# Reading a binder's interface with a thioredoxin domain

Let us begin with an arginine. It sits at the start of a helix, between the paired cysteines of a thioredoxin domain-containing protein from Rhizoctonia solani, and it offers a long, positively charged side chain with several hydrogen-bond donors. That protein was our target, and its partner was a 94-residue minibinder. Every structure and binding outcome here was predicted by computer, and none was measured.

The target sequence: MAPIIEIASLPQLNRILEEAAESKKLAILDFYSTTCRPCKAIAPSYETFAEKYKNIVFLKCDIGAAEPVADEYGITTVPAFMFLKNEIKVDQVHGAGEISVKALETAIQKHGTGN

The starting binder: DIEDLFEKYDEDLIEDILDRVYDLMYKKYGITPEQLDEFIEDNEDEFTEMFYLYFFGPDDFEPDTPEELDFNIKIFANNLYIRYQEWLEEKALQ

Predicted starting complex, target first:
Amino acid sequence: MAPIIEIASLPQLNRILEEAAESKKLAILDFYSTTCRPCKAIAPSYETFAEKYKNIVFLKCDIGAAEPVADEYGITTVPAFMFLKNEIKVDQVHGAGEISVKALETAIQKHGTGN
Amino acid sequence: DIEDLFEKYDEDLIEDILDRVYDLMYKKYGITPEQLDEFIEDNEDEFTEMFYLYFFGPDDFEPDTPEELDFNIKIFANNLYIRYQEWLEEKALQ
């Protein structure tokens, strides 16, 4: 079972977010692109977080392949990590480098404590 | 430091990217070259790292296709705009 779910459509995403909300789980959506160099650089860290924080729903979305999803959330740059709790955006991390990796784990710890 | 990138990577490519980023920041966001220069002077290390990561990292340079470079310039400029707005807010709180 893959720890990170690829989002291809809004109906798929909405279904997953409803399930996460019912289970009181944080969901994280990683917006990326295959041409995006800093997206590739942060991907191993995101995978490590998905292995470490198993009570969180980890998602990713290729903005080139699933444009309606990116458009719905107004995504204009990548990498961008959207944090959703009860189907509502509660935080976002964007940008690149070590600062973004630290910000990502800080946001995970802030929002990922169950209730 | 941006000068470190000029020593390591193709100067013509860096200048082309910078010209196109400045142009896009002005055309799309109304940020003049003078305004962008002020941001970069205050945040030189951060800007250089972002520039490196978007155009040359995480490994040795491999040429983008023209389409890939255009896309990367757009996402870089959009990220730079977000950072510029944050910097303005930080200054306003001083």

That arginine, Arg37, initially donated hydrogen bonds to the binder's backbone at Phe55, Gly57 and Glu62, and formed a salt bridge with its Asp64. The binder's third helix touched target Pro38, Val78 and Ala96, while its fourth ran past target Thr35, Thr77 and His94. A script chose the substitutions, all in the binder, and each variant was built on the running best and compared with it.

## The third and fourth helices

Think of the first variant, p.Phe55Gln with p.Ile75Val, as a predicted downgrade to binding. Position 55, in the third helix, kept its backbone hydrogen bond to target Arg37. In the fourth helix, Ile75 had rested against target Cys36, Thr77 and Val78, whereas valine retained only a backbone bond to Thr77. Lost packing was a plausible cause, though neither substitution was tested alone.

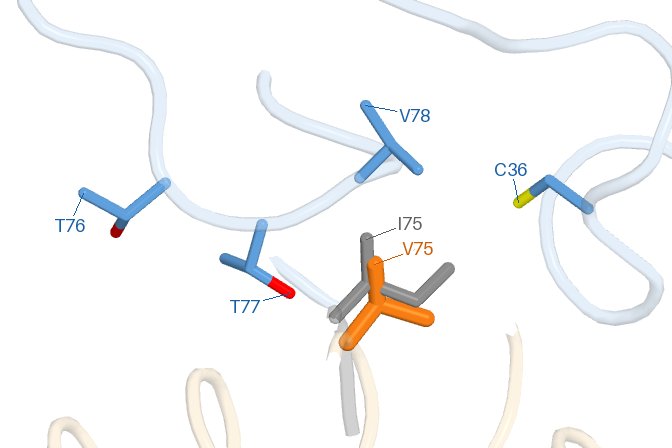
Here is p.Ile75Val beside target Cys36, Thr76, Thr77 and Val78, with the old side chain gray, the new one orange and the target's residues blue. Throughout, dashed lines are the polar contacts of just the one model drawn; only those that persist from model to model count as bonds in the text.

Should the binder carry p.Glu62Lys and p.Phe71Ile, the prediction went, its affinity would fall. Loop position 62 still bonded to target Arg37 through its backbone. The Phe71 ring had reached target Ser33 and Ile63, but isoleucine merely grazed Thr35. Either the shorter reach or the charge reversal could have been responsible.

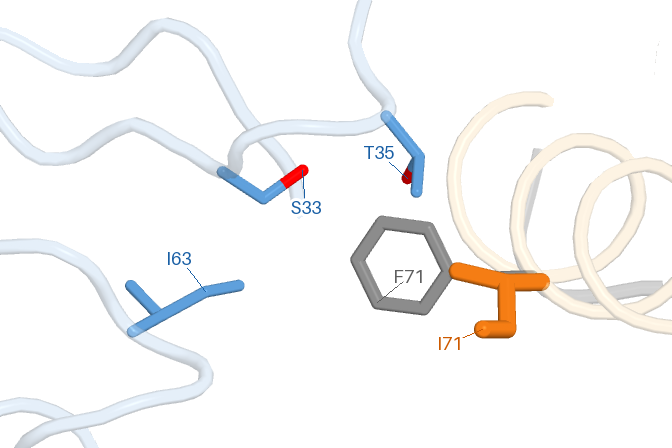
The p.Phe71Ile substitution is shown with target Ser33, Thr35 and Ile63.

Next came p.Phe55Arg: likely a poorer binder than the running best, by prediction. Position 55 lost its backbone bond to target Arg37, and the binder's Tyr54 and Ile75 lost hydrogen bonds too. A positive side chain so near the target's arginine may have unsettled the fit.

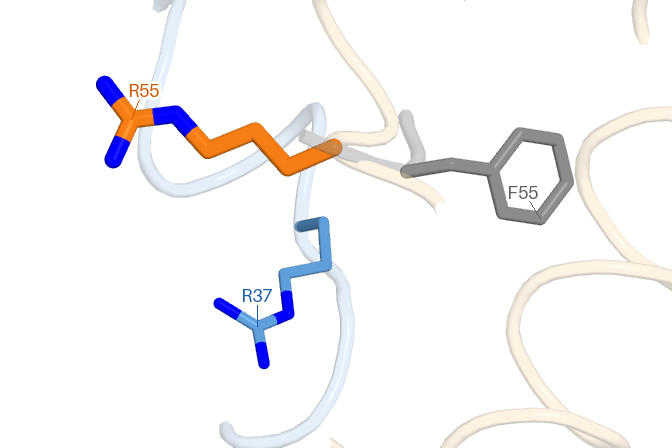
This view shows p.Phe55Arg near target Arg37, with the old binder laid onto the new pose.

For the variant with p.Phe71Ile and p.Glu86Gln, the computed strength of binding shrank. Isoleucine again failed to replace the ring's contacts with target Ser33 and Ile63. Farther along the fourth helix, Glu86 had only brushed target His94, and glutamine made no lasting contact. Suspicion fell on position 71, although isoleucine was never tried there alone.

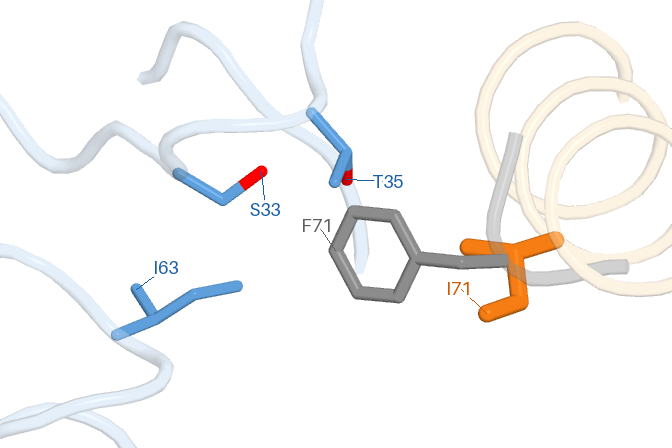
Target Ser33, Thr35 and Ile63 are drawn around p.Phe71Ile.

With p.Asn79Lys, the binder's modelled hold on the target loosened. This fourth-helix asparagine had touched target Thr77 and hydrogen-bonded to His94. Lysine lay along His94 and Gly95 and bonded to the His94 backbone. Elsewhere, however, the binder's Tyr54 lost its bond to target Val78 and its Asp64 lost the salt bridge, perhaps outweighing the gains.

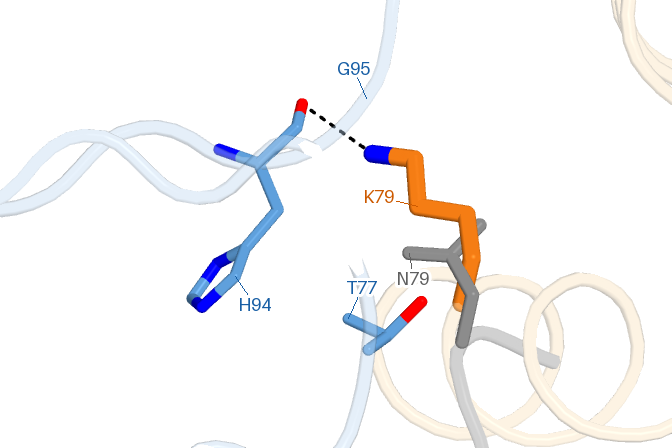
We see p.Asn79Lys with target Thr77, His94 and Gly95.

The pair p.Leu53Ile and p.Asn72Val underperformed the running best in predicted binding. Isoleucine in the third helix kept leucine's contact with target Ala96 and added Pro38. Valine, with no polar side-chain atoms, gave up the asparagine's hydrogen bond to the backbone of target Thr35, which may have been the costlier change. The starting design still stood.

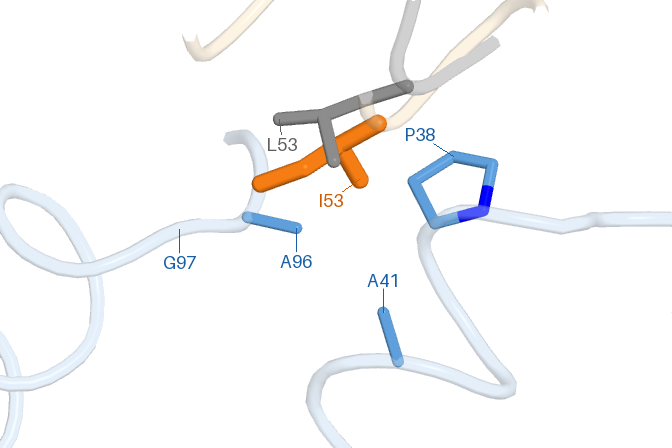
Here p.Leu53Ile appears with target Pro38, Ala41, Ala96 and Gly97.

## The loop around the arginine

Think of p.Phe61Lys as a predicted upgrade to binding. Phenylalanine in this loop had hardly met target Arg37, whereas the lysine's backbone accepted a hydrogen bond from it. The binder's Glu46 and Glu49 also engaged target Gly97 through Ile99, while Tyr54, Phe55 and Asp64 lost polar contacts. Since the new bond used the backbone, the benefit may have come from how the loop settled. Lys61 was carried forward.

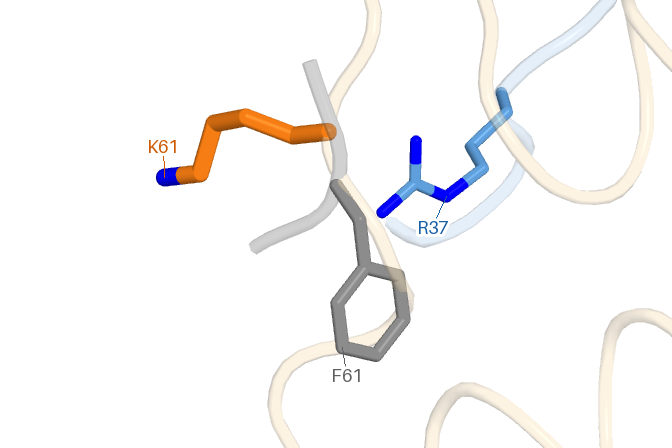
The p.Phe61Lys substitution is drawn beside target Arg37.

Were the binder to carry p.Phe55Tyr and p.Pro58Lys, its affinity was expected to fall. Tyr55 regained a backbone bond to target Arg37, but lysine largely surrendered Pro58's packing against target Lys40 and Ala41. Trading a rigid proline for a flexible, positive residue beside Lys40 could explain the result, though the tyrosine may have contributed.

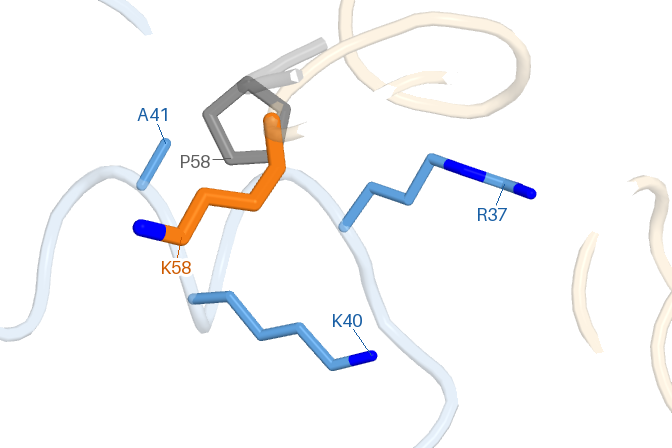
This close-up shows p.Pro58Lys with target Arg37, Lys40 and Ala41.

Then came p.Phe55Ile: likely a better binder than the running best, by prediction. Position 55 went from skimming target Arg37 to bonding with it through the backbone, and the binder's Asn72 also engaged that arginine. Glutamine and tyrosine had made the same backbone bond, so it was no guarantee of success. Perhaps a compact, nonpolar side chain suited this helix end. Ile55 was kept.

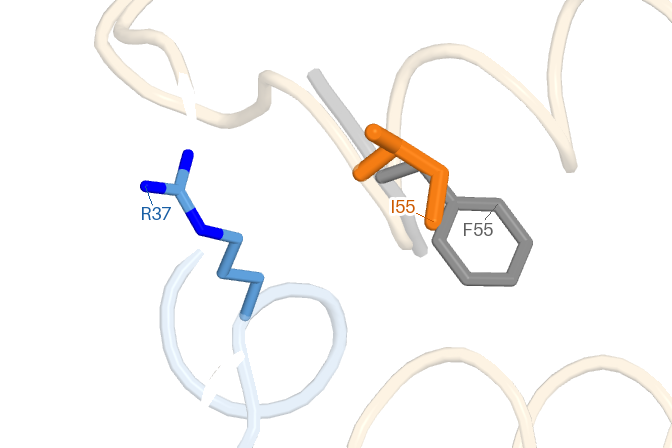
Target Arg37 is shown next to p.Phe55Ile.

## The glycine-rich edge and the arginine's rim

For the p.Glu49Met variant, the predicted strength of binding persisted. This third-helix glutamate had touched target Gly97 and bonded to the backbone of Glu98, but it also sat near Glu98's negative charge. Methionine made no stable contact, so lost attraction and relieved repulsion may have cancelled. Glu49 stayed.

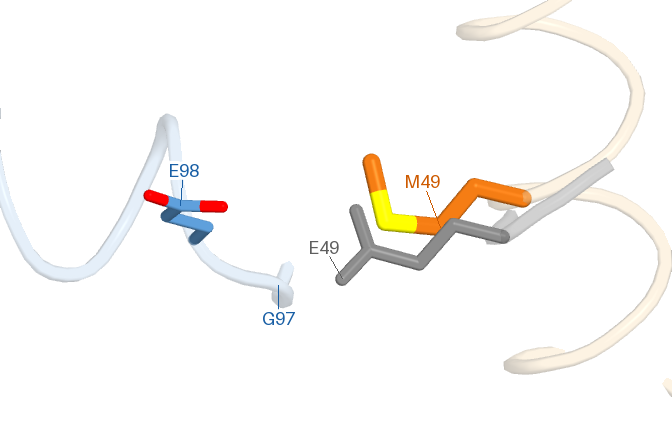
Here is p.Glu49Met with target Gly97 and Glu98.

With p.Glu46Gln, the computed hold on the target loosened. Glutamate had leaned against target Ile99, which glutamine scarcely reached, and the binder's Gly57 and Asn78 lost hydrogen bonds. Its Arg83 gained bonds to target His94 and Ser100, apparently without making up the difference.

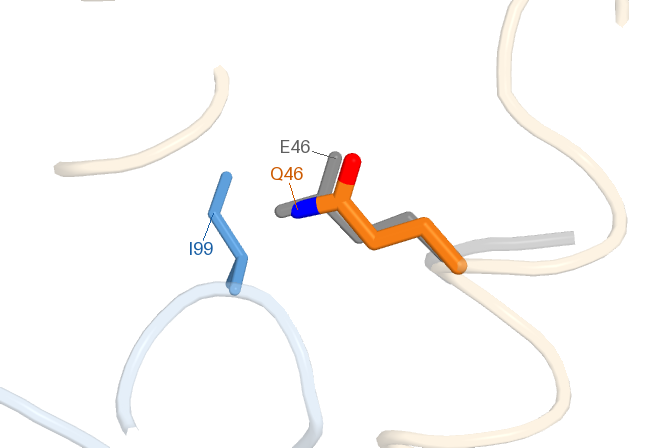
We see p.Glu46Gln near target Ile99.

Against the running best, p.Lys61Arg fell short in predicted binding. The backbone bond to target Arg37 survived, but the new side chain brought its positive charge close to that arginine. Lysine had avoided this encounter, which suggested that the placement of the charge mattered.

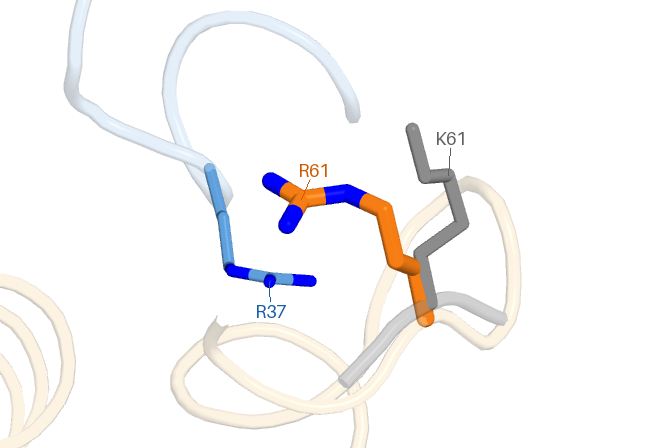
The p.Lys61Arg substitution appears with target Arg37.

Think of p.Phe56Glu with p.Gly57Ala as a large predicted downgrade. Both positions, where the third helix turns into the loop, had offered their backbones to target Arg37. Both hydrogen bonds vanished, as did that of the binder's Ile55, although Glu56 still touched the arginine. Glycine permits backbone angles that alanine disfavors, so the turn may have been distorted, but the two effects could not be separated.

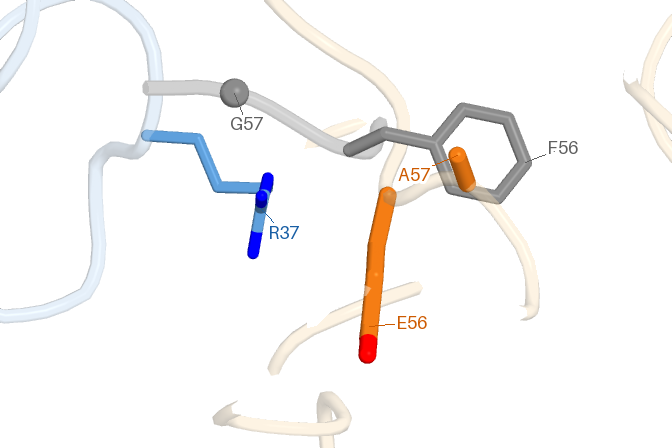
Both p.Phe56Glu and p.Gly57Ala are shown beside target Arg37.

Should the binder carry p.Glu68Tyr, the model indicated, its affinity would fall. By now Glu68, in the fourth helix, formed a salt bridge with target Arg37. Tyrosine lay against Thr35 and Arg37 instead, and neutral packing was apparently a poor exchange for complementary charge.

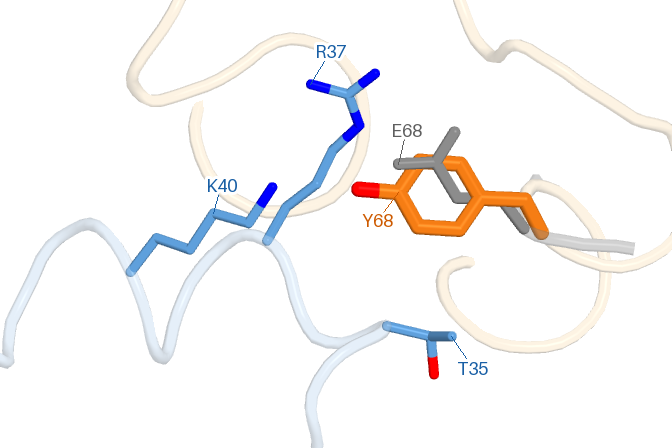
This view places p.Glu68Tyr among target Thr35, Arg37 and Lys40.

## Along the two helices

Next was p.Phe71Tyr: likely a poorer binder than the running best, as modelled. Phenylalanine had nestled against target Ser33, Thr35, Cys36 and Val78. Tyrosine hydrogen-bonded to Ser33 and still touched Thr35, but left Cys36 and Val78. Taken with the isoleucine variants, this suggested a preference for a large, wholly nonpolar ring.

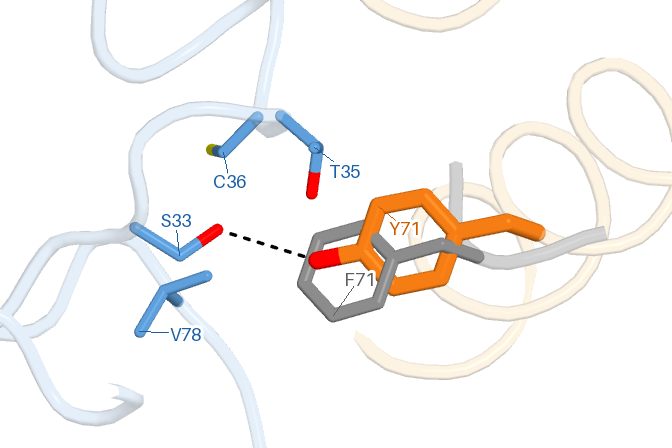
Target Ser33, Thr35, Cys36 and Val78 surround p.Phe71Tyr.

For the variant with p.Met50Glu and p.Asn79Phe, the predicted strength of binding grew. Met50 had made no consistent contact. Glutamate lay against target Gly95 and Ala96 and hydrogen-bonded to Ser100 and the backbones of Ala96 and Gly97, whose amide groups suit a carboxylate. Phe79 covered target His94 and Gly95, which asparagine had by then only grazed. The binder's Tyr54 regained its bond to target Val78, though several backbone bonds to Arg37 were lost. Neither substitution could claim the gain alone, and both were carried forward.

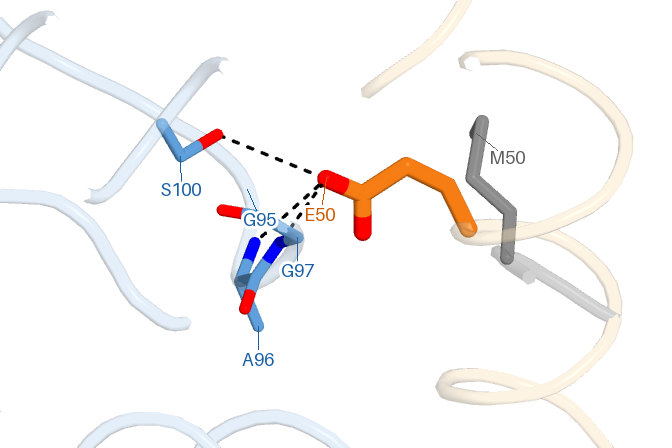
Here p.Met50Glu is drawn with target Gly95, Ala96, Gly97 and Ser100.

With p.Asn72Glu and p.Ile82Gln, the modelled hold on the target loosened sharply. Glu72 turned a glancing contact with target Arg37 into a salt bridge, and Gln82 touched target His94 as isoleucine had. The binder's Leu53 slipped off target Ala41, but the contacts did not explain so large a drop.

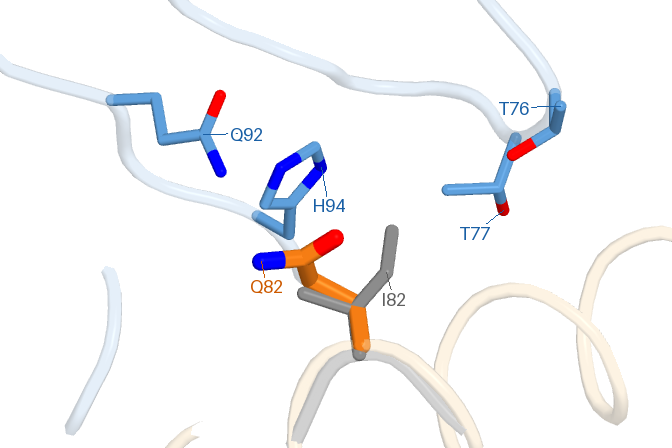
The p.Ile82Gln substitution is shown with target Thr76, Thr77, Gln92 and His94.

In predicted binding, p.Glu46Leu matched the running best. Leucine rested on target Ile99 just as glutamate had. Together with the glutamine result, this suggested that keeping the contact mattered more than charge. Glu46 was retained.

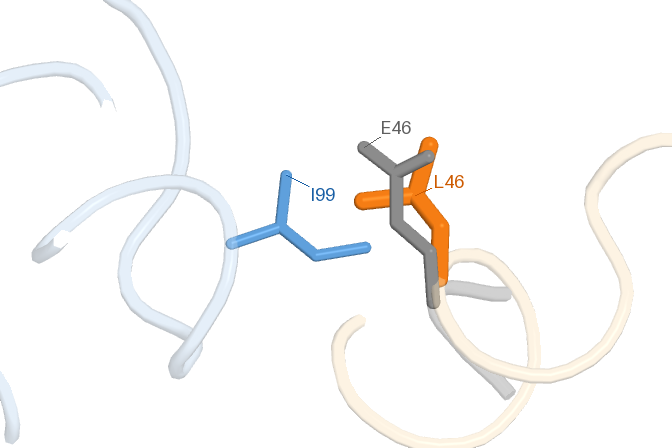
We see p.Glu46Leu beside target Ile99.

## What the target asks of a binder

The best design overall carried p.Met50Glu, p.Phe55Ile, p.Phe61Lys and p.Asn79Phe. It was predicted to bind far better than the start, with a confidently modelled interface.

Its sequence: DIEDLFEKYDEDLIEDILDRVYDLMYKKYGITPEQLDEFIEDNEDEFTEEFYLYIFGPDDKEPDTPEELDFNIKIFANFLYIRYQEWLEEKALQ

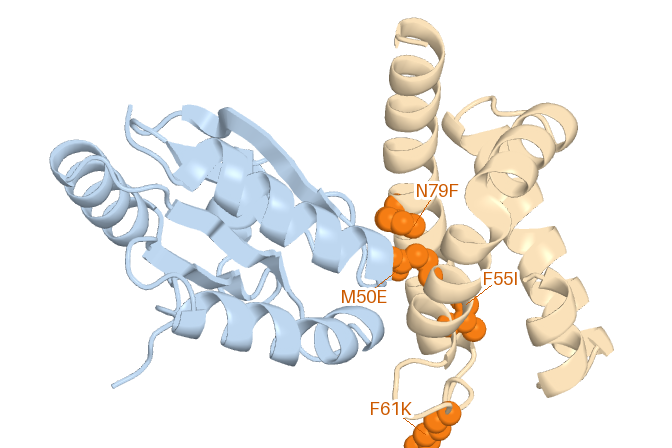
The whole final complex shows the target in pale blue, the binder in pale orange and the side chains that differ from the start as orange spheres.

Around target Arg37, the predictions favored backbone acceptors, finally at binder Phe56 and Lys61, and a salt bridge from Glu68. They favored isoleucine at 55 and retention of the Gly57 and Pro58 turn, with binder Asp59 pairing with target Lys40.

Along target Gly95 through Ser100, they favored Glu50's hydrogen bonds, introduced together with Phe79 over target His94. Binder position 46 accepted glutamate or leucine against Ile99, and position 49 tolerated methionine. In the middle, binder Leu53 and Tyr54 covered target Pro38, while Tyr54, Ile75 and Asn78 hydrogen-bonded to the loop from target Thr76 to Val78. Binder Ile82 rested on His94. Phenylalanine remained the preferred residue at 71, although it was not among the final contacts.

The predictions argued against arginine at binder positions 55 or 61, lysine at 79, glutamine at 46 and tyrosine at 68 or 71. The steepest losses came from changing 56 with 57, and 72 with 82. Above all, they favored preserving the existing fit, since a new hydrogen bond or salt bridge was often not enough to make up for disturbing it.